The binder, an antibody Fv, covered a surface of strands and loops on a bacterial multi-ubiquitin domain-containing protein. This surface was rich in histidines and positively charged side chains, and it also offered a proline and stretches of accessible backbone.

Target sequence: MAKDIITYFVDGEEQTTEEHKLTVAQILENAGFTPATDYILTRQNGHHDFTDYNQEVPLRNGEKFTTRFIGVTPTSWVK

Starting design: VH: QVQLQQPGAELVKPGASVKLSCKASGYITDGVLIHWVKQRPGHGLEWIGEINLSNGITNYNEKIQKKATLTADKSSSTAFMQLSSLTSEDSAVYYCARELGDDYLDVWGAGTTVTVSS VL: DILLTQSPAILSVSPGERVSFSCRASQSVSFFLHWYQQRTNGSPRLLIKYADELASGIPSRFSGSGSGTDFTLSINSVESEDIANYYCQQSYDYPWTFGSGTKLEIK

Modelled complex:
């Protein structure tokens, strides 16, 4: 089965993948937002904030995401 | 278990307005999207629009934008749909349904039957 | 708007038979195609998400296949509780749209 290249955007920066779904953590980290748990990912369709970093997010060409930093001091790892 | 609670029926007169509620109960999280769907006998299912319960942001089907207004009360986890200037064409069952940002409707309310009658 | 055409409008089968429901989209919806069951006097119930993924709590006799424009829902051995209307729905593009439905009847 041939896989098409899917183009999506994180904070306006173009990303590509051959996968039809990526986890929230993968979307963040592939875009350079590391560790993923320091960020909230928001899908622009519906303006949905993802709360489960292991949730698989389906991707369509042109999907748009934004991020918000929520990182804390070294003694706080996950919100 | 998440449940969406809707009143069973509303009887209204032509030209009036009605406000339908959809209360989410059980395990509920921020960021839930509530979708509204109209079902008339013989006309299938029609998507009306969606609202984000956390921030009140809406997206409407353009065909019904003039008819429906979606609002939300985050503190009570309740979405509302106001239907205005009612005609007999608005007589239908109206469902609310939940989406968790992954593009399908996993939980549905039991629906509210709206009857527009003189 | 993306039109979803379901065929046939009515399926009549005997208990234990395999049945398939067709949904054709007017343009590609990739795998953003979902199936719902609605029994008489009931609300829709999610059966299949993303063309081929079984929803939680749905019996394994239900399955889905397809991508792009041509989609199929199948029941491999129909039971009397499966009497219902079946709808496909796309979420690839706004507005979200539903098919006209296929009614399943048991002979």
């Amino acid at each position: 089965m041939a896989k098409d290249i899917i183009t999506y955007f994180v904070d306006g920066e173009e990303q590509t993948t051959e996968e039809h779904k990526l986890t929230v953590a993968q979307i963040l980290e592939n875009a350079g937002f590391t560790p993923a748990t320091d960020y909230i990912l928001t899908r622009q369709n519906g303006h949905h904030d993802f709360t489960d970093y292991n949730q698989e997010v389906p991707l369509r060409n042109g999907e748009k995401f934004t991020t918000r930093f929520i990182g804390v001091t070294p003694t706080s790892w996950v919100k | 278990q998440v449940q969406l609670q809707q009143p069973g029926a509303e009887l209204v007169k032509p030209g009036a307005s009605v406000k339908l509620s959809c209360k989410a109960s059980g395990y509920i999280t921020d960021g839930v999207l509530i979708h509204w769907v109209k079902q008339r006998p013989g006309h299938g299912l029609e998507w009306i629009g969606e609202i984000n319960l956390s921030n009140g942001i809406t997206n409407y089907n353009e065909k019904i934008q003039k008819k429906a207004t979606l609002t939300a009360d985050k503190s009570s986890s309740t979405a509302f749909m106001q239907l205005s200037s009612l005609t007999s064409e608005d007589s239908a069952v109206y469902y609310c349904a939940r989406e968790l940002g992954d593009d399908y409707l996993d939980v549905w309310g039991a629906g509210t039957t709206v009857t527009v009658s003189s | 708007d993306i039109l979803l055409t379901q065929s046939p409008a009515i399926l009549s089968v005997s208990p234990g038979e395999r049945v398939s429901f067709s949904c054709r989209a007017s343009q590609s919806v990739s795998f953003f195609l979902h199936w719902y069951q609605q029994r008489t006097n009931g609300s829709p119930r999610l059966l299949i998400k993303y063309a081929d993924e079984l929803a939680s709590g749905i019996p394994s006799r239900f399955s889905g296949s397809g991508s792009g424009t041509d989609f199929t829902l199948s029941i491999n051995s129909v039971e009397s509780e499966d009497i219902a209307n079946y709808y496909c729905q796309q979420s690839y593009d706004y507005p979200w749209t539903f098919g006209s439905g296929t009614k399943l009847e048991i002979k």

All structures and outcomes described here were computed, with designs ranked by their predicted interfaces, and none was measured. Binder residues carry the prefix H: for the heavy chain or L: for the light chain, and target residues have no prefix. Numbering is sequential along each chain rather than by an antibody convention.

In the starting design, CDR-H1 and CDR-H2 met the target from G46 to H48, while CDR-H3 reached R43, H48, Q55 and R60. The light chain covered H20, K21, N45 and the stretch from P58 to R60, largely with aromatic side chains.

## Candidate 1: L:Y94W

The edit L:Y94W in CDR-L3 ranked lower than the starting design and was dropped. The tyrosine had rested against N45. Tryptophan kept that contact and added a hydrogen bond to N45, while H:L33 gained contact with H48. These apparent gains did not explain the lower rank.

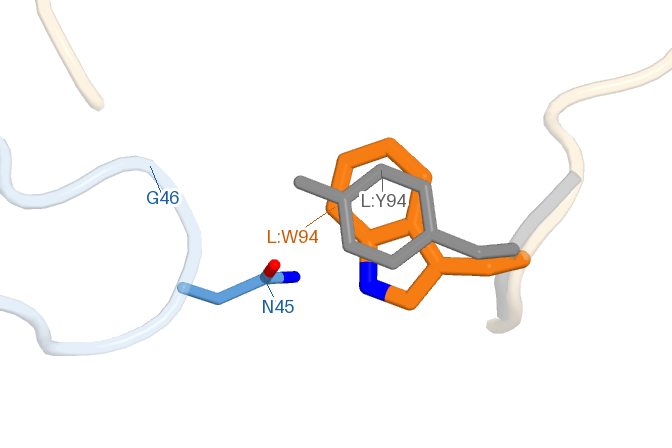
L:Y94W is shown beside N45 and G46, with the old side chain in gray, the new one in orange and target residues in blue. In every panel, a dashed line is a polar contact in that particular model; the text follows the consensus of the predictions, so the two can differ.

## Candidate 2: H:N52Y

In CDR-H2, H:N52Y was predicted to weaken binding greatly and was rejected. The asparagine had hydrogen-bonded to the backbone of G46 and H47, whereas the variant could not be placed reliably on the target. A bulky ring probably could not fit where a small amide had approached the backbone so closely.

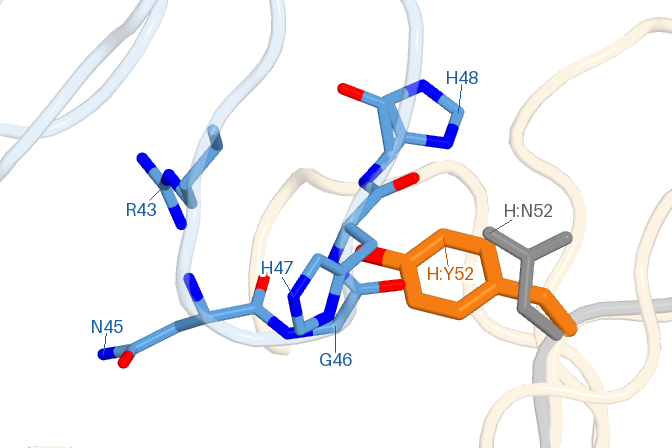
H:N52Y is laid onto the earlier design's pose, near R43 and N45 through H48.

## Candidate 3: H:N52Q

H:N52Q ranked about level with the starting design, so asparagine stayed. The longer glutamine bonded to the backbone of D49 instead of G46 and H47. H:G31 and H:L100 lost their backbone hydrogen bonds to H48, but H:E50 gained a bond to that histidine, H:D30 met T51, and H:L33 moved from G46 to H48. The gains and losses appeared to cancel.

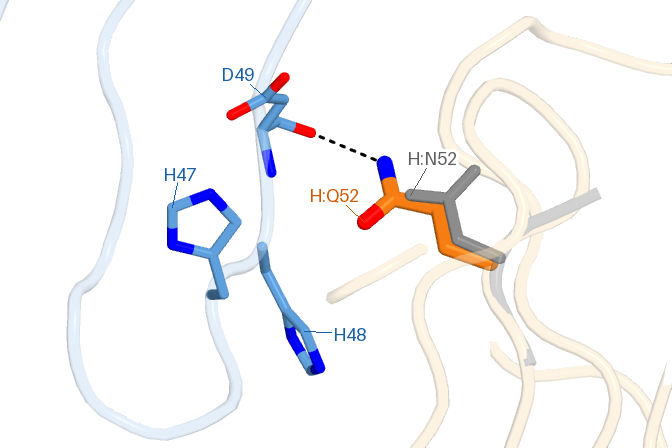
H:N52Q is shown with H47, H48 and D49, with the old binder laid onto the new pose.

## Candidate 4: H:N52D

With H:N52D, the design ranked lower, and the edit was discarded. Aspartate lost the bonds to G46 and H47 and only grazed H48 and D49. H:L33 again moved from G46 to H48, and H:L100 lost its bond to H48, although H:E99 gained a salt bridge with R43. Together, the variants suggested that this position needed an amide to donate hydrogen bonds to the target backbone, which a charged carboxylate cannot do.

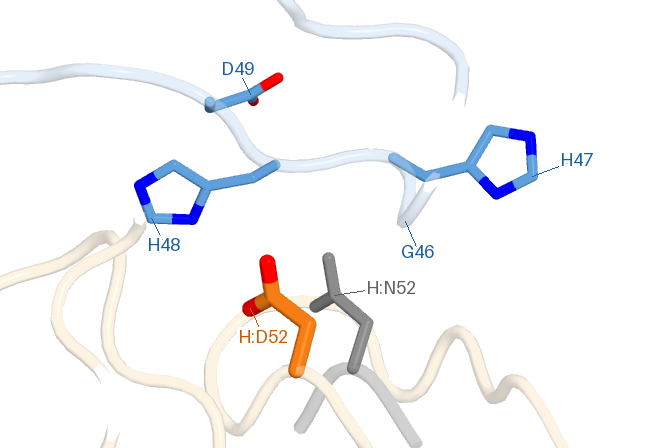
H:N52D is shown beside G46, H47, H48 and D49.

## Candidate 5: H:G31H and L:F31T

Combining H:G31H in CDR-H1 with L:F31T in CDR-L1 was predicted to weaken binding sharply, and neither was kept. The glycine backbone had bonded to H48, and the phenylalanine had lain against H20, K21 and P58. No dependable model of the new complex emerged. Crowding by histidine or loss of the phenyl ring could each have contributed.

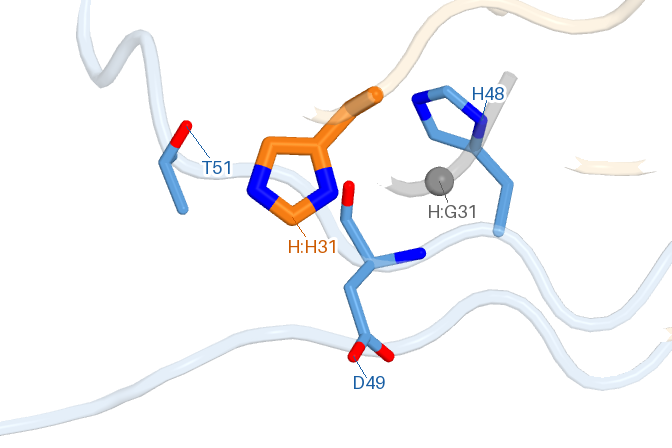
H:G31H is shown near H48, D49 and T51.

## Candidate 6: L:Y92D

The CDR-L3 edit L:Y92D ranked higher and gave the best design so far. Tyrosine had leaned on R60 and bonded to it through its own backbone, whereas aspartate formed a salt bridge with it. Pairing with the positive charge of this loop arginine apparently outweighed the loss of the ring, and of the contacts of L:F32 with L59 and L:Y94 with N45.

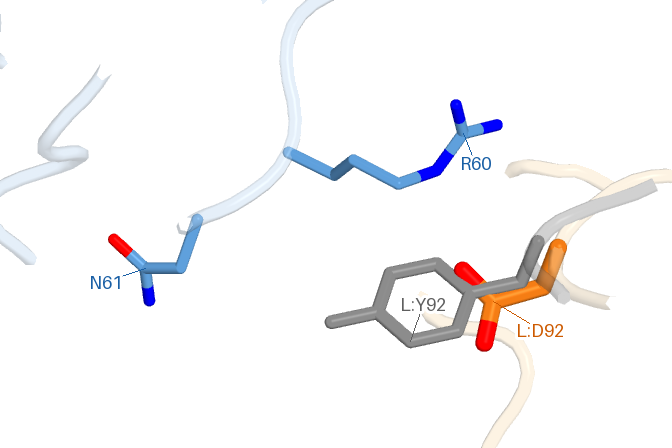
L:Y92D is shown with R60 and N61.

## Candidate 7: H:T29I and L:F32L

Together, H:T29I in CDR-H1 and L:F32L in CDR-L1 were predicted to strengthen binding, and both joined L:Y92D in the best design so far. Isoleucine settled against T51, which threonine had hardly reached, and leucine preserved the phenylalanine's contacts with P58 and R60. H:N55 also gained a hydrogen bond to the H47 backbone, and L:Y94 returned to N45. A closer nonpolar fit was a plausible cause, but neither edit could be credited alone.

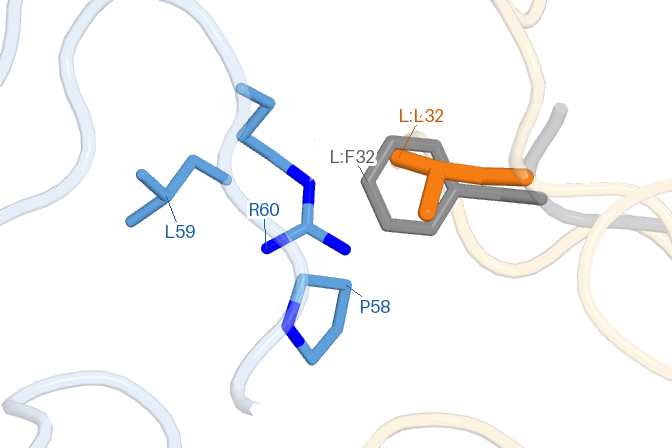
L:F32L is shown beside P58, L59 and R60.

## Candidate 8: H:D103E and L:F31N

The pairing of H:D103E in CDR-H3 with L:F31N ranked far lower than the best design so far and was set aside. Aspartate had formed salt bridges with R43 and R60 and touched P58. Glutamate kept only R43 as a partner and lay near the like charge of E63. Asparagine bonded to Q55 in place of the phenylalanine's contacts with H20, K21 and P58. The whole binder sat differently on the target, and the effects of the edits could not be separated.

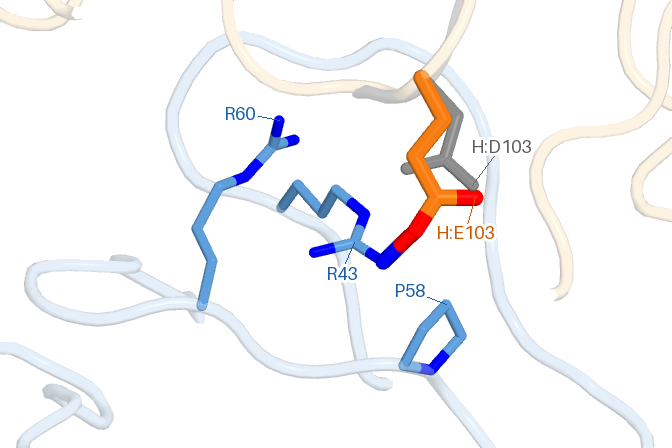
H:D103E is shown with R43, P58 and R60, with the old binder laid onto the new pose.

## Candidate 9: L:D92E

Predicted binding was essentially unchanged by L:D92E, and aspartate was retained. In these models, either acid made both a salt bridge and a backbone hydrogen bond with R60. Charge seemed to matter more here than side-chain length.

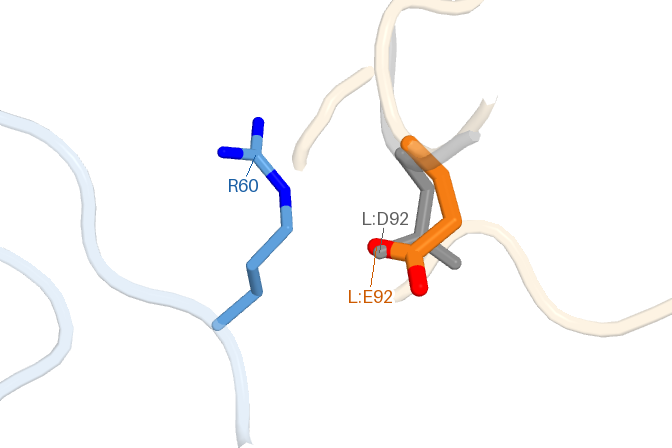
L:D92E is shown next to R60.

## Candidate 10: H:G101D

H:G101D in CDR-H3 ranked far lower and was not adopted. The glycine backbone had hydrogen-bonded to R43, but the variant's position on the target was uncertain. Although an acid near arginine might look attractive, this site may have lacked room for a side chain or required a backbone shape that favors glycine.

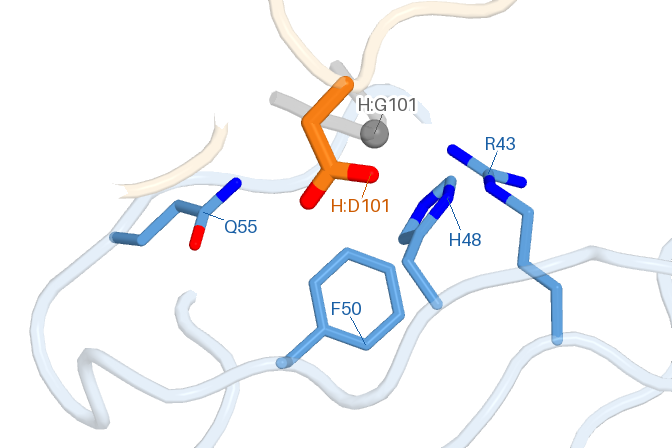
H:G101D is shown among R43, H48, F50 and Q55.

## Candidate 11: H:G31N

The ranking hardly moved with H:G31N, so glycine remained. Asparagine preserved the backbone hydrogen bond to H48 and added contact with D49, without evident benefit. This CDR-H1 position could therefore accept a modest side chain, presumably because its bond came from the main chain.

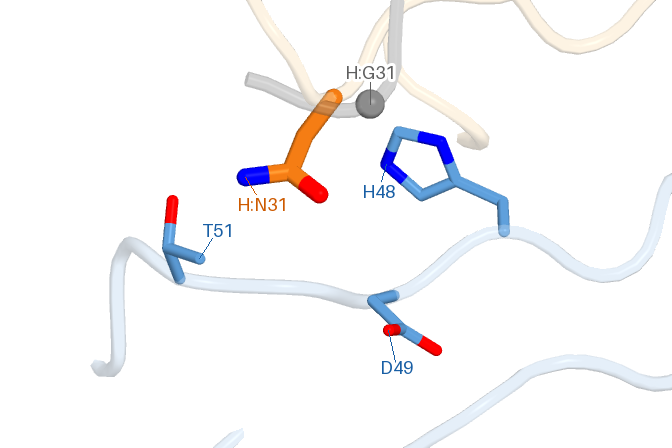
H:G31N is shown with H48, D49 and T51.

## Candidate 12: H:L33I and L:F31L

H:L33I in CDR-H1, made alongside L:F31L, was predicted to weaken binding greatly, and both were dropped. The heavy-chain leucine had fitted against G46 and H48, and the light-chain phenylalanine against H20, K21 and P58. The variant yielded no trustworthy binding arrangement. Both edits preserved hydrophobic character, which suggested that shape mattered at one or both sites.

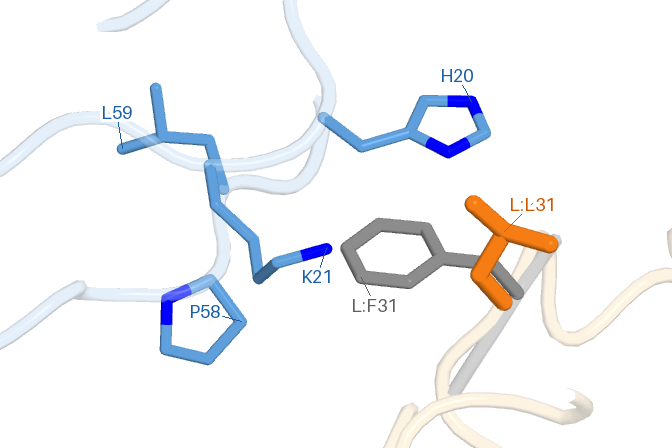
L:F31L is laid onto the earlier design's pose, near H20, K21, P58 and L59.

## Candidate 13: H:D102P

The candidate carrying H:D102P in CDR-H3 ranked far lower and was rejected. Proline exchanged the aspartate's hydrogen bond to Q55 for close contact with R43, F50, V57 and P58, and the H:G101 backbone picked up Q55. However, hydrogen bonds were lost between H:G31 and H48, H:N52 and G46, and H:N55 and H47. The rigid proline may have reshaped its loop and drawn the neighboring loops out of register.

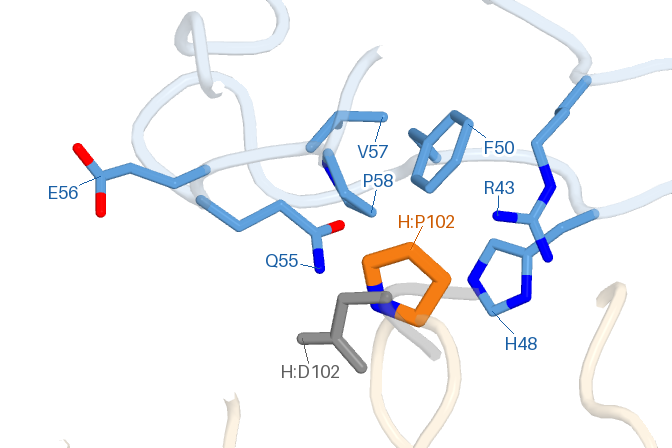
H:D102P is shown with R43, H48, F50 and Q55 through P58.

## Candidate 14: L:F31I

On its own, L:F31I was predicted to weaken binding, and phenylalanine stayed. Isoleucine still met H20 and K21 but no longer reached P58. L:S30 gained a hydrogen bond to H20, while H:L33 lost contact with G46. The broad ring probably spanned this patch better than a smaller side chain could. That reading also fitted the threonine, asparagine and leucine variants, although each had come with another edit.

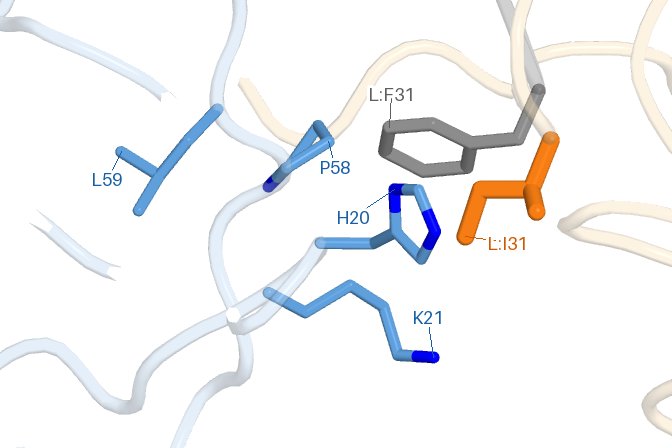
L:F31I is shown beside H20, K21, P58 and L59.

## Candidate 15: H:L100Q and L:E53Q

With H:L100Q in CDR-H3 and L:E53Q in CDR-L2, the design ranked about the same, and neither edit was carried forward. H:Q100 kept the leucine's backbone hydrogen bonds to H48 and Q55. L:Q53 only brushed K21 and E56, giving up a salt bridge with the former but removing a like charge near the latter, changes that may have offset each other. The contact of H:L33 with H48 and the bond from H:N55 to H47 also disappeared.

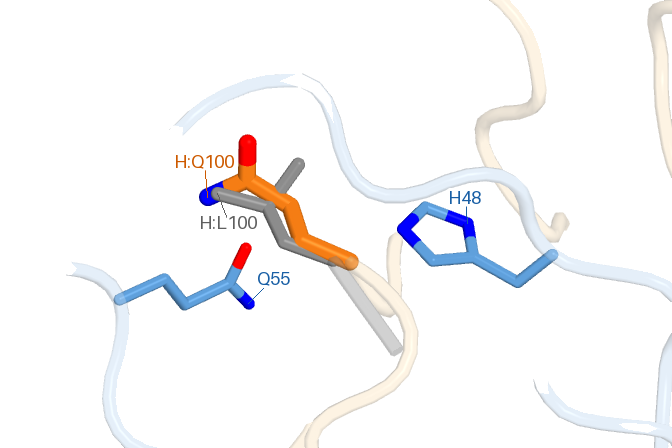
H:L100Q is shown with H48 and Q55.

## Candidate 16: H:I57Y

H:I57Y in CDR-H2 ranked higher and entered the best design so far. Isoleucine had touched only H47, whereas tyrosine lay against both G46 and H47. Glycine leaves its backbone exposed, and a flat aromatic ring probably suited that surface and the adjacent histidine.

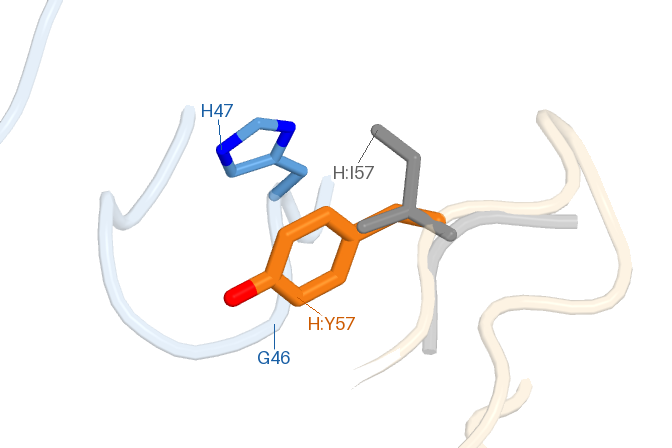
H:I57Y is shown next to G46 and H47.

## Candidate 17: L:Y50K

In CDR-L2, L:Y50K was predicted to weaken binding severely and was discarded. Tyrosine had rested on K21 and P58, but lysine made only glancing contact with P58. The binder shifted, L:F31 parted from K21 and P58, and a salt bridge between H:E99 and R43 was lost. Removing the ring and placing a positive charge near K21 were both plausible causes.

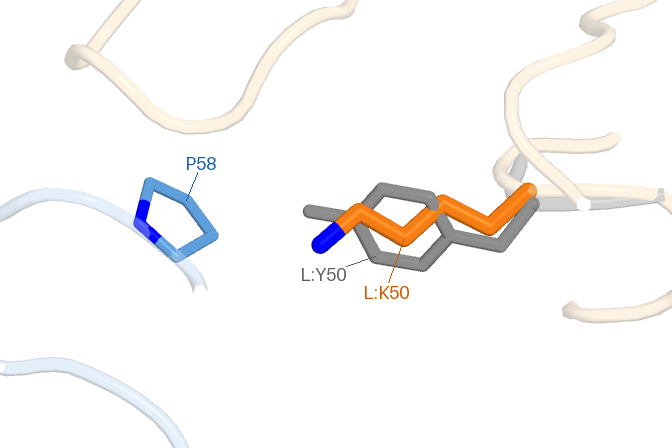
L:Y50K is shown with P58, with the old binder laid onto the new pose.

## Final design and preferences of the target

The best design overall was candidate 16, which carried H:T29I, H:I57Y, L:F32L and L:Y92D. It ranked far higher than the starting design, and its interface was predicted with confidence.

Final design: VH: QVQLQQPGAELVKPGASVKLSCKASGYIIDGVLIHWVKQRPGHGLEWIGEINLSNGYTNYNEKIQKKATLTADKSSSTAFMQLSSLTSEDSAVYYCARELGDDYLDVWGAGTTVTVSS VL: DILLTQSPAILSVSPGERVSFSCRASQSVSFLLHWYQQRTNGSPRLLIKYADELASGIPSRFSGSGSGTDFTLSINSVESEDIANYYCQQSDDYPWTFGSGTKLEIK

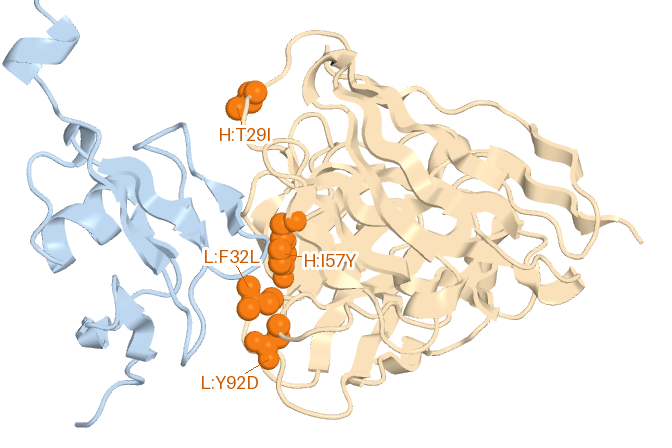
The whole final complex is shown with the target in pale blue, the binder in pale orange and the side chains that differ from the start as orange spheres.

The predictions favored acids facing the target's arginines. Either aspartate or glutamate at L:92 served R60, H:D103 bridged R43 and R60, and H:E99 paired with R43. They also favored aromatic rings at L:31 and L:50 over K21 and P58, and tyrosine at H:57 over G46 and H47. An amide at H:52 suited the target backbone, while the main chain of H:G31, H:L100 and H:G101 supplied further hydrogen bonds. Isoleucine at H:29 and leucine at L:32 were favored as a pair.

The predictions argued against tyrosine or aspartate at H:52, aspartate at H:101, proline at H:102, a smaller side chain at L:31, lysine at L:50 and tryptophan at L:94. Added contacts alone did not ensure a higher rank. The favored edits matched a charge or extended packing while leaving the heavy chain's hydrogen bonds to G46, H47 and H48 in place.